# Reading a nanobody interface on a nematode PHD domain

The target is a PHD-type domain-containing protein from Caenorhabditis brenneri, and the sequence used may be just one domain of it. The site combines loop residues with two helical stretches, and offers both hydrophobic side chains and charged ones. The binder is a 126-residue nanobody.

Target sequence: MSAKHAQRGNYESSDDEDEEDSTRKWCFCDDVSHGQMIRCDNRDCTLRWFHFPCIGITEAPKGKWICPRCDVTKKLNAKKTK

Starting nanobody: QVQLVESGGGLVQAGGSLRLSCAASGRTDSILFMGWFRQAQGKEREFVATILWPGGVAYYTNSVKGRFTISRDDATNTVYLQMNSLKPEDTAIYYCAALTPYGPGPYSNDKFYDYWGQGTQVTVSS

Predicted complex (target, then binder):
């Protein structure tokens, strides 16, 4: 299966993931790139790319975006440092 | 430490409905996904449905789409599984499970869920 659209980040641009590996899996669903995708801005995110329907959005958010997994982790870690 | 308590199982005729509930207590602010798996006698445990707690996006295995609806109540940290149009093949022990952000892997694999309820039996007679 080939993706009809592959988007990286908030706009199309070259980055260090230019490799065309259609078999690599992403997101909470553990599925290949297909449709609209967004990249988590946490450099340490292990999932990295997310399908729009899987995170419940229809438009790319403006600016930086942190996935729900990383956001929950950040909030939990903030409680520990208090 | 998250504790999960299921309820709502029972015996129902094919075509009928049941509603399962699962209440979470303890460190509930650590929950990323909360949902349901089931295990029929002699079979491996399988994914049924789960909800991504932030934002409320629901996921379902294909065989239950259109028949089962998962929902949540944030105020009580409870998930519900409304099961309609039940079939004999839905007969199983249904387990509530919670996934925290520290577990690796996808929402549909039971090995990544950190906390489990005791299970509730659902029996669908033909």
């Amino acid at each position: 299966m080939s993706a009809k659209h592959a988007q990286r980040g908030n706009y199309e641009s070259s980055d260090d993931e230019d490799e065309e590996d259609s078999t690599r899996k992403w997101c909470f669903c553990d599925d290949v790139s297909h449709g609209q995708m967004i990249r988590c801005d946490n450099r340490d995110c292990t999932l990295r790319w997310f399908h729009f329907p899987c995170i419940g959005i229809t438009e790319a958010p403006k600016g930086k975006w942190i996935c729900p997994r990383c956001d929950v982790t950040k909030k939990l870690n903030a409680k520990k440092t208090k | 430490q998250v504790q999960l308590v299921e309820s709502g199982g029972g015996l129902v005729q094919a075509g009928g409905s049941l509603r399962l509930s699962c209440a979470a207590s303890g460190r509930t602010d650590s929950i990323l996904f909360m949902g349901w798996f089931r295990q029929a006698q002699g079979k491996e445990r399988e994914f049924v449905a789960t909800i991504l707690w932030p934002g409320g996006v629901a996921y379902y295995t294909n065989s239950v789409k259109g028949r089962f609806t998962i929902s949540r109540d944030d105020a009580t940290n409870t998930v519900y599984l409304q099961m309609n149009s039940l079939k004999p093949e839905d007969t199983a022990i249904y387990y509530c499970a919670a996934l925290t952000p520290y577990g690796p892997g996808p929402y549909s694999n039971d090995k990544f869920y950190d906390y489990w309820g005791q299970g509730t039996q659902v029996t669908v007679s033909s």

Numbering is sequential along each chain, with no antibody scheme applied. Every structure and every effect on binding described here is computed, not measured.

At the start, the nanobody's CDR1 reaches target F28, P68, R69, L76 and K79. CDR2 lies against target F28, C54, I55 and P68, while CDR3 meets the F28–D30 loop and the helix bearing R69, V72 and L76. Each variant is built from the best design so far, which I call the reference. Substitutions are always in the nanobody.

## P104V

P104, in CDR3, only grazes target R69. It would seem that P104V leaves predicted affinity higher, and it becomes the reference. The valine brushes target L47 as well as R69. So light a contact explains little, and freeing the backbone from the proline ring may matter too.

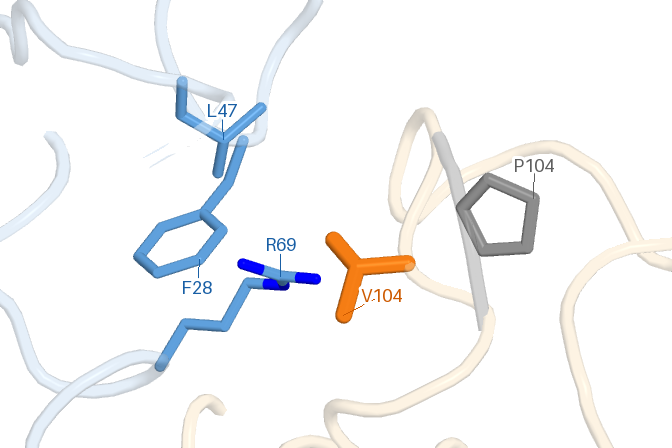
P104V near target F28, L47 and R69, with the old side chain gray, the new one orange and the target's residues blue. Throughout, dashed lines are the polar contacts of just the one model drawn; the text counts only contacts that most of the models share.

## F33W/V57T/Y59F/P101L

F33 rests on target F28, V57 on C54 and I55, and Y59 hydrogen-bonds to the C54 backbone. P101 lies against target V72 and L76, with a backbone hydrogen bond to R69. Predicted affinity after these substitutions is reduced, and the model cannot place the nanobody reliably. Extra bulk at 33 or 101, or altered CDR2 packing, could be responsible.

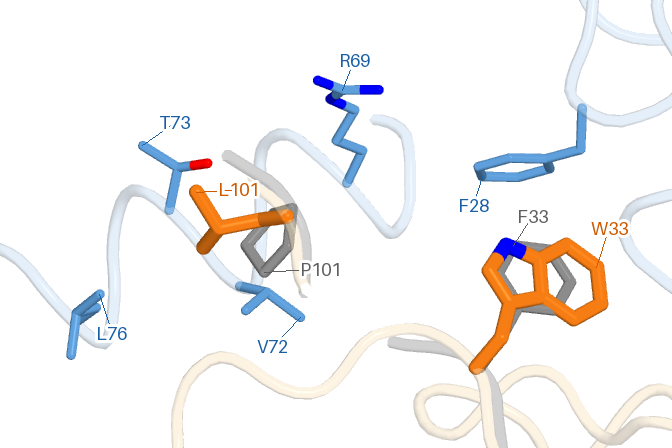
P101L and F33W with target F28, R69, V72, T73 and L76.

## P101F

Here only P101 changes, the residue lying on the target helix at V72 and L76. Against the reference, the computed outcome is a loss, again without a trustworthy pose. An aromatic ring is plausibly too large where the loop runs close enough to hydrogen-bond to R69.

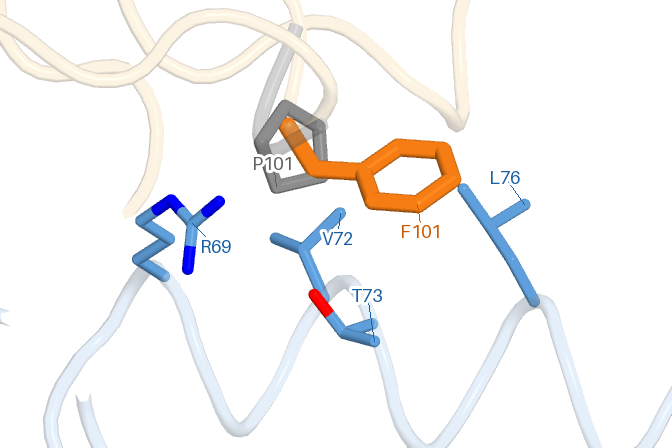
P101F beside target R69, V72, T73 and L76.

## P101V

The same proline, with its contacts to target R69, V72 and L76, becomes valine. This raises predicted binding and is carried forward. V101 keeps the backbone hydrogen bond and sits against R69 and V72, while binder D29 takes over from S30 in packing against target L76. A compact branched side chain seems to suit the helix surface better than either ring.

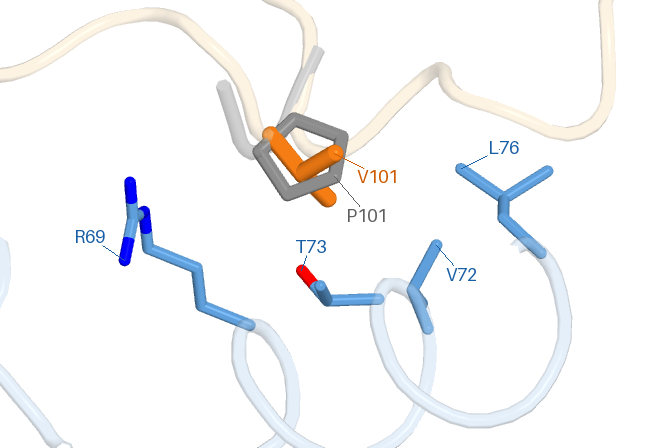
P101V beside target R69, V72, T73 and L76.

## D29F/S30D/V57N/V101P

Binder D29 touches target L76 and forms a salt bridge with K79, and S30 skims V72 and L76. V57 covers target I55, and V101 holds R69 and V72. What these substitutions do is sharply reduce modelled binding, leaving no dependable pose. All three CDRs are disturbed and the acid facing K79 is gone, so the cost cannot be pinned on one position.

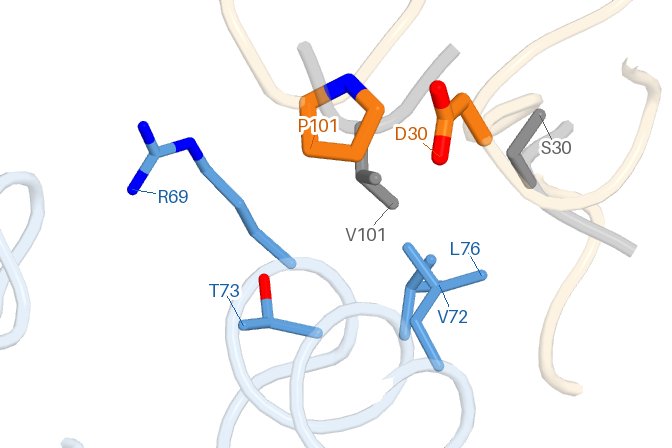
V101P and S30D with target R69, V72, T73 and L76.

## D29F

On its own, D29F replaces the aspartate that touches target L76 and pairs with K79. The variant is predicted to be a weaker binder than the reference. F29 still lies against L76, but the salt bridge is lost. Hydrophobic contact apparently does not make up for the charge pair.

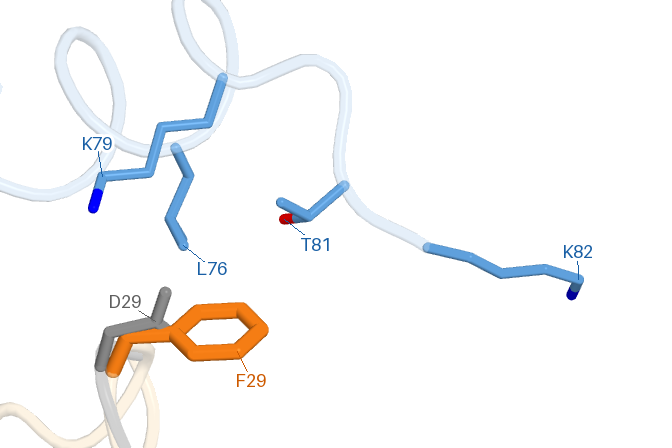
D29F with target L76, K79, T81 and K82.

## Y102D/G103E

In CDR3, Y102 has only glancing contact with target L76 and K80, and G103 with R69. Predicted affinity comes out higher with Y102D/G103E, which becomes the reference. D102 has no persistent partner, while E103 makes a backbone hydrogen bond to R69. The added negative charge may suit this basic helix, though no new salt bridge appears and neither substitution is tested alone.

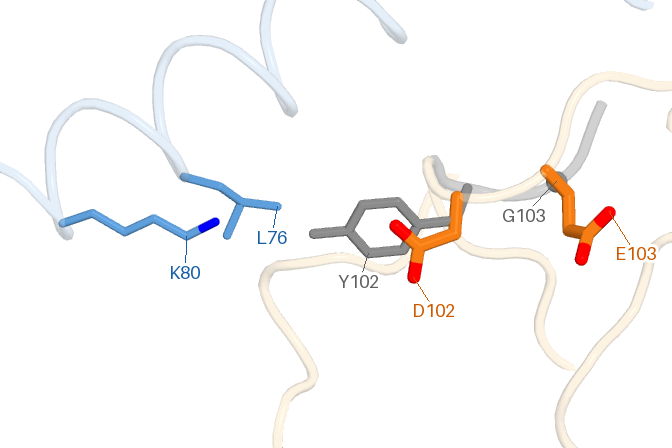
G103E and Y102D with target L76 and K80.

## G55T/V104Y/P106S/D110P

Binder G55 and D110 have no lasting contact with the target. V104 now rests on target T46 and L47, and P106 on D30. Computed affinity after these substitutions is reduced. T55 just reaches target I55 and P68, Y104 trades L47 for R69, S106 only skims F28–D30, and P110 stays clear. Looser packing at 106, bulk at 104 or the new proline could each contribute.

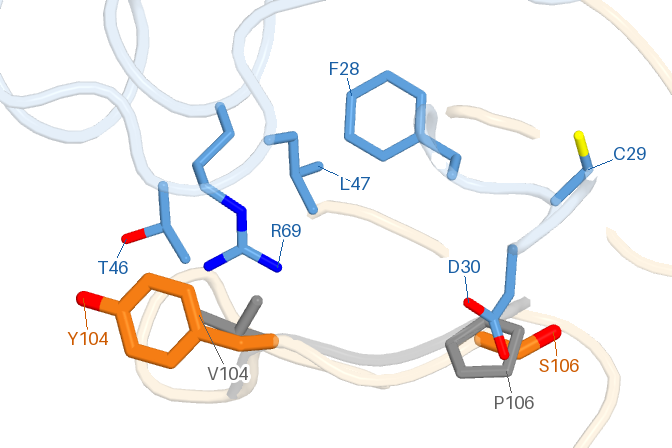
V104Y and P106S with target F28, C29, D30, T46, L47 and R69.

## D29N

D29N keeps the approximate shape of the residue meeting target L76 and K79, but removes its charge. The predicted outcome is a large loss. N29 holds no stable contact, and the nanobody shifts on the target. Together with D29F, this suggests that the salt bridge anchors CDR1. Phenylalanine may suffer less because it can still lean on L76.

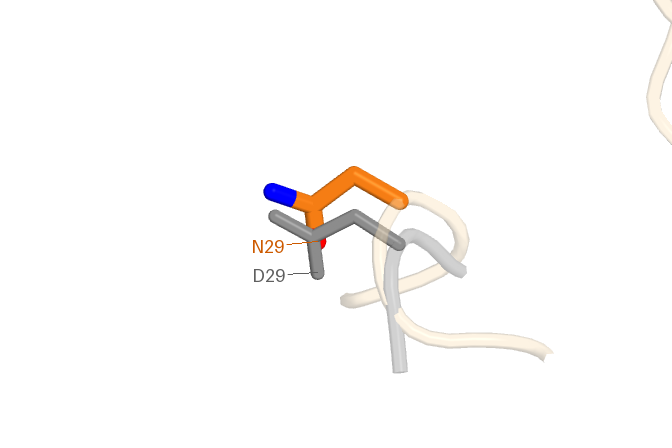
D29N, with the old binder laid onto the new pose and no target residue close enough to draw.

## G55I/P106S

G55, in CDR2, has no regular partner, and P106, in CDR3, sits on target D30. Here the pair keeps predicted binding about steady, so the reference stays. Binder I55 settles against target I55 and P68, and binder P54 gains V72, but S106 only brushes F28–D30. A gain in CDR2 may be cancelling a loss in CDR3, or both may be small.

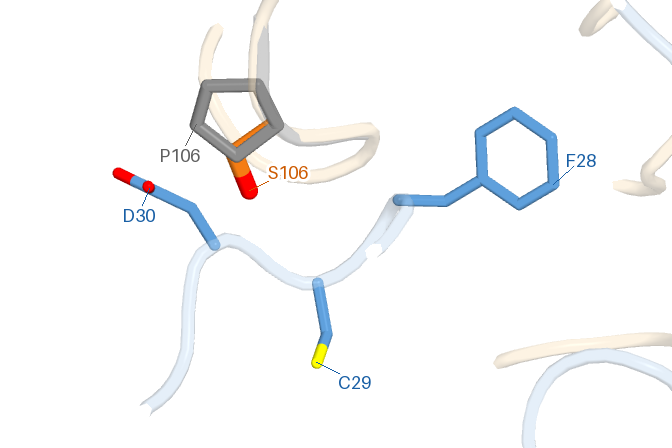
P106S beside target F28, C29 and D30.

## V104P

This puts proline back in place of the valine on target T46 and L47. What it does, in the model, is reduce binding. P104 contacts only R69, and V101 and E103 lose their backbone hydrogen bonds to that arginine. The starting design made such bonds with proline here, so the ring does not forbid them, but it seems to fit this version of the loop poorly.

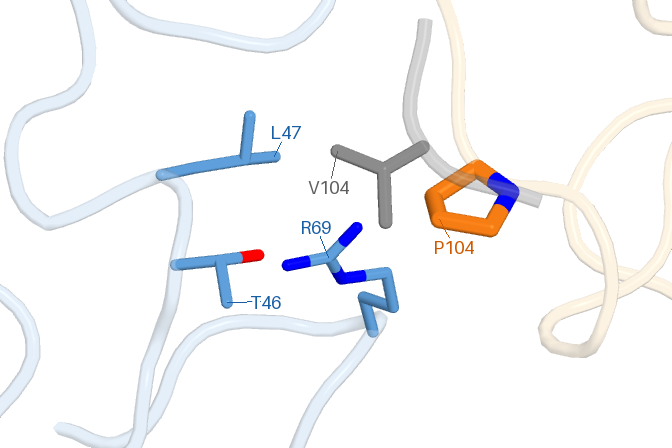
V104P with target T46, L47 and R69.

## D29F/V57N/L99I/V101P

D29 pairs with target K79, V57 covers I55, V101 lies on R69 and V72, and L99 has no consistent target contact. The variant is predicted to be a much weaker binder.

F29 touches target L76 and K79 without a salt bridge. N57 leaves I55 to lie against G56 and hydrogen-bond to the P53 backbone, and I99 remains out of contact. P101 returns to V72 and L76, and binder V104 gains F28 and R69, but E103 loses its bond to R69. The new contacts evidently do not compensate for giving up D29 and V101, each already favored in a single comparison.

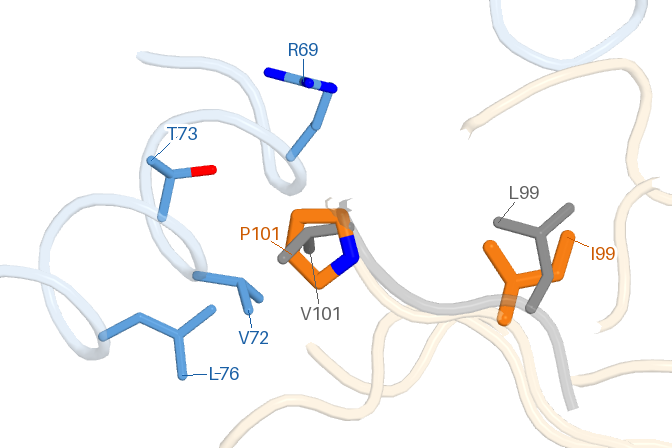
V101P and L99I with target R69, V72, T73 and L76.

## S30Y/L32F/F33L/G105A

L32 nestles among target F28, P68 and R69, and F33 also meets F28. S30 lightly touches target V72 and L76, and G105 grazes F28. Predicted affinity appears far lower with these substitutions, and no credible pose emerges. Three of them alter the surroundings of F28, so that packing may depend on exact shape, although S30Y could contribute too.

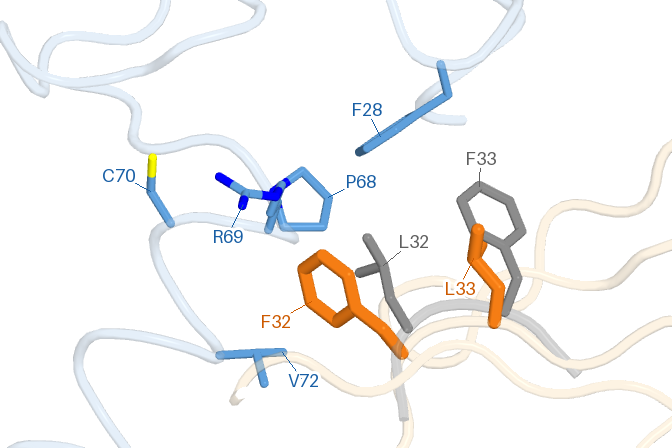
L32F and F33L with target F28, P68, R69, C70 and V72, the variant laid onto the earlier design's pose.

## G55I/A58T/V104T/F112Y

Of these four residues, only V104 has firm target contacts, with T46 and L47. Predicted affinity after the substitutions is improved, and all four are carried forward.

Binder I55 again covers target I55 and P68, with P54 reaching V72. T104 lies against target T46 and R69, P106 gains C29, and T58 and Y112 make no lasting contact. Filling a hydrophobic gap at 55 while keeping P106 is an attractive explanation, but no variant isolates it.

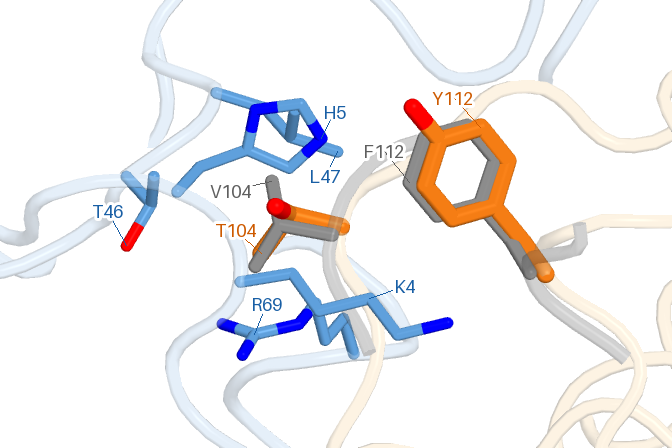
V104T and F112Y with target K4, H5, T46, L47 and R69.

## D102N/E103V/Y107L/D114Y

D102 grazes target R69, E103 makes a backbone hydrogen bond to it, and D114 is out of contact. Y107 lies on target F28 and C29, bonded backbone to backbone with F28. The computed outcome is a loss.

L107 preserves the tyrosine's contacts and Y114 finds no partner, while N102 and V103 only skim R69. T104 gives up its packing on T46 and R69 for a hydrogen bond to R69, and P106 loses C29. Removing three acids may weaken attraction to the basic helix, but the looser packing could equally be the cause.

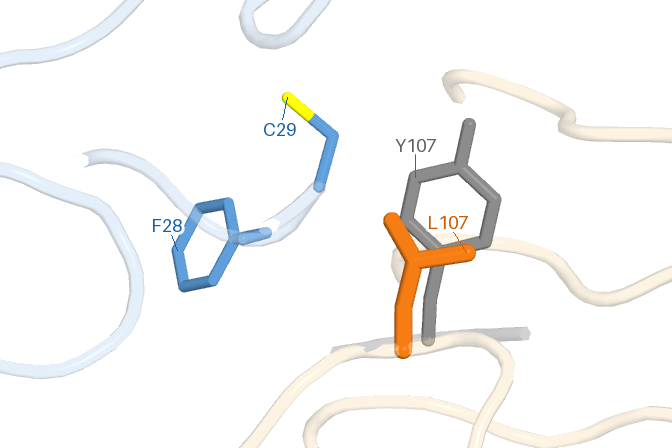
Y107L beside target F28 and C29.

## Y59I

Y59, in CDR2, hydrogen-bonds to the backbone of target C54. Here Y59I keeps modelled binding roughly steady, and the reference is retained. I59 has no persistent target contact, so the lost hydrogen bond seems to contribute little.

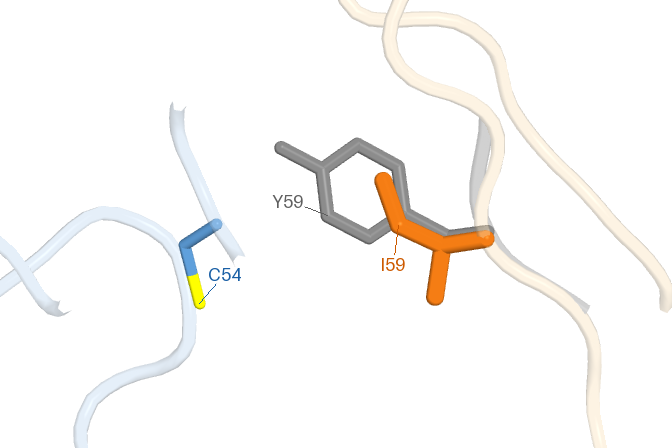
Y59I near target C54.

## T104P

T104 rests on target T46 and R69. What proline does in its place is reduce predicted binding. P104 keeps R69 but leaves T46, E103 loses its backbone bond to R69, and P106 loses C29. As with V104P, the effect spreads to neighbors, suggesting that position 104 helps set the shape of CDR3.

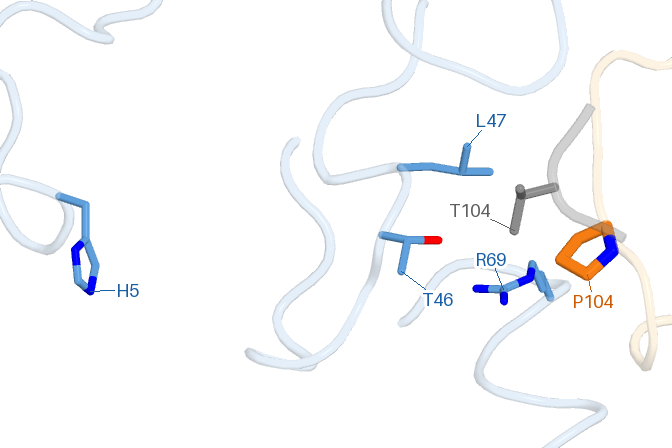
T104P with target H5, T46, L47 and R69.

## Y112W/D114E

Neither Y112 nor D114, both late in CDR3, is in regular contact with the target. The variant is predicted to be neither stronger nor weaker, and the reference stands. W112 and E114 also find no stable partners, which probably explains why these conservative changes matter so little.

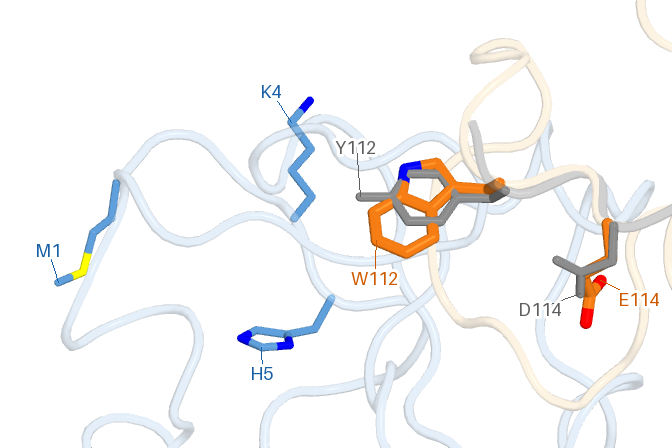
Y112W and D114E with target M1, K4 and H5.

## The best design and what the target wants

The best design is the G55I/A58T/V104T/F112Y variant, which differs from the start by G55I/A58T/P101V/Y102D/G103E/P104T/F112Y. It is predicted to bind far better than the starting nanobody, with a confidently modelled interface.

Final sequence: QVQLVESGGGLVQAGGSLRLSCAASGRTDSILFMGWFRQAQGKEREFVATILWPIGVTYYTNSVKGRFTISRDDATNTVYLQMNSLKPEDTAIYYCAALTVDETGPYSNDKYYDYWGQGTQVTVSS

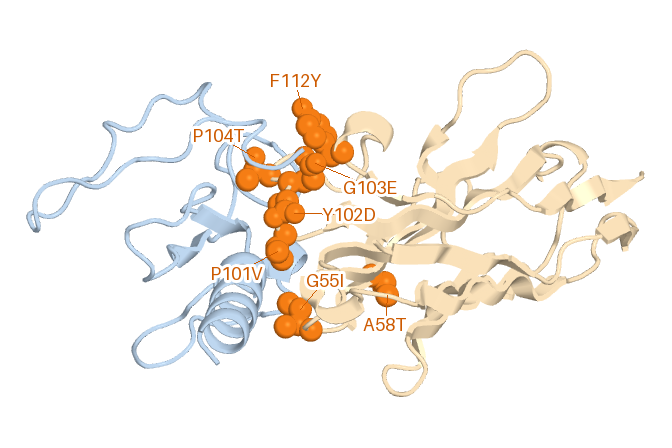
The final complex, with the target pale blue, the binder pale orange and side chains that differ from the start as orange spheres.

The predictions favor aspartate at binder position 29, opposite target K79. In CDR3 they favor compact side chains: valine at 101 against target R69 and V72, and valine or threonine at 104 near T46. These accompany backbone hydrogen bonds to R69 from 101 and 103. The acidic pair D102/E103 is favored too, though only as a pair.

Hydrophobic packing carries much of the remaining interface. Binder L32, F33, L52 and Y107 surround target F28, while P54, I55 and V57 cover the surface formed by target I55, P68 and V72, and P106 rests on C29 and D30. Support for these comes from contacts and combined substitutions, so it is less direct. Position 59 and conservative changes at 112 and 114 look forgiving.

The predictions argue against removing the charge at 29, placing phenylalanine at 101, returning proline to 101 or 104, and reshaping several residues around target F28 at once.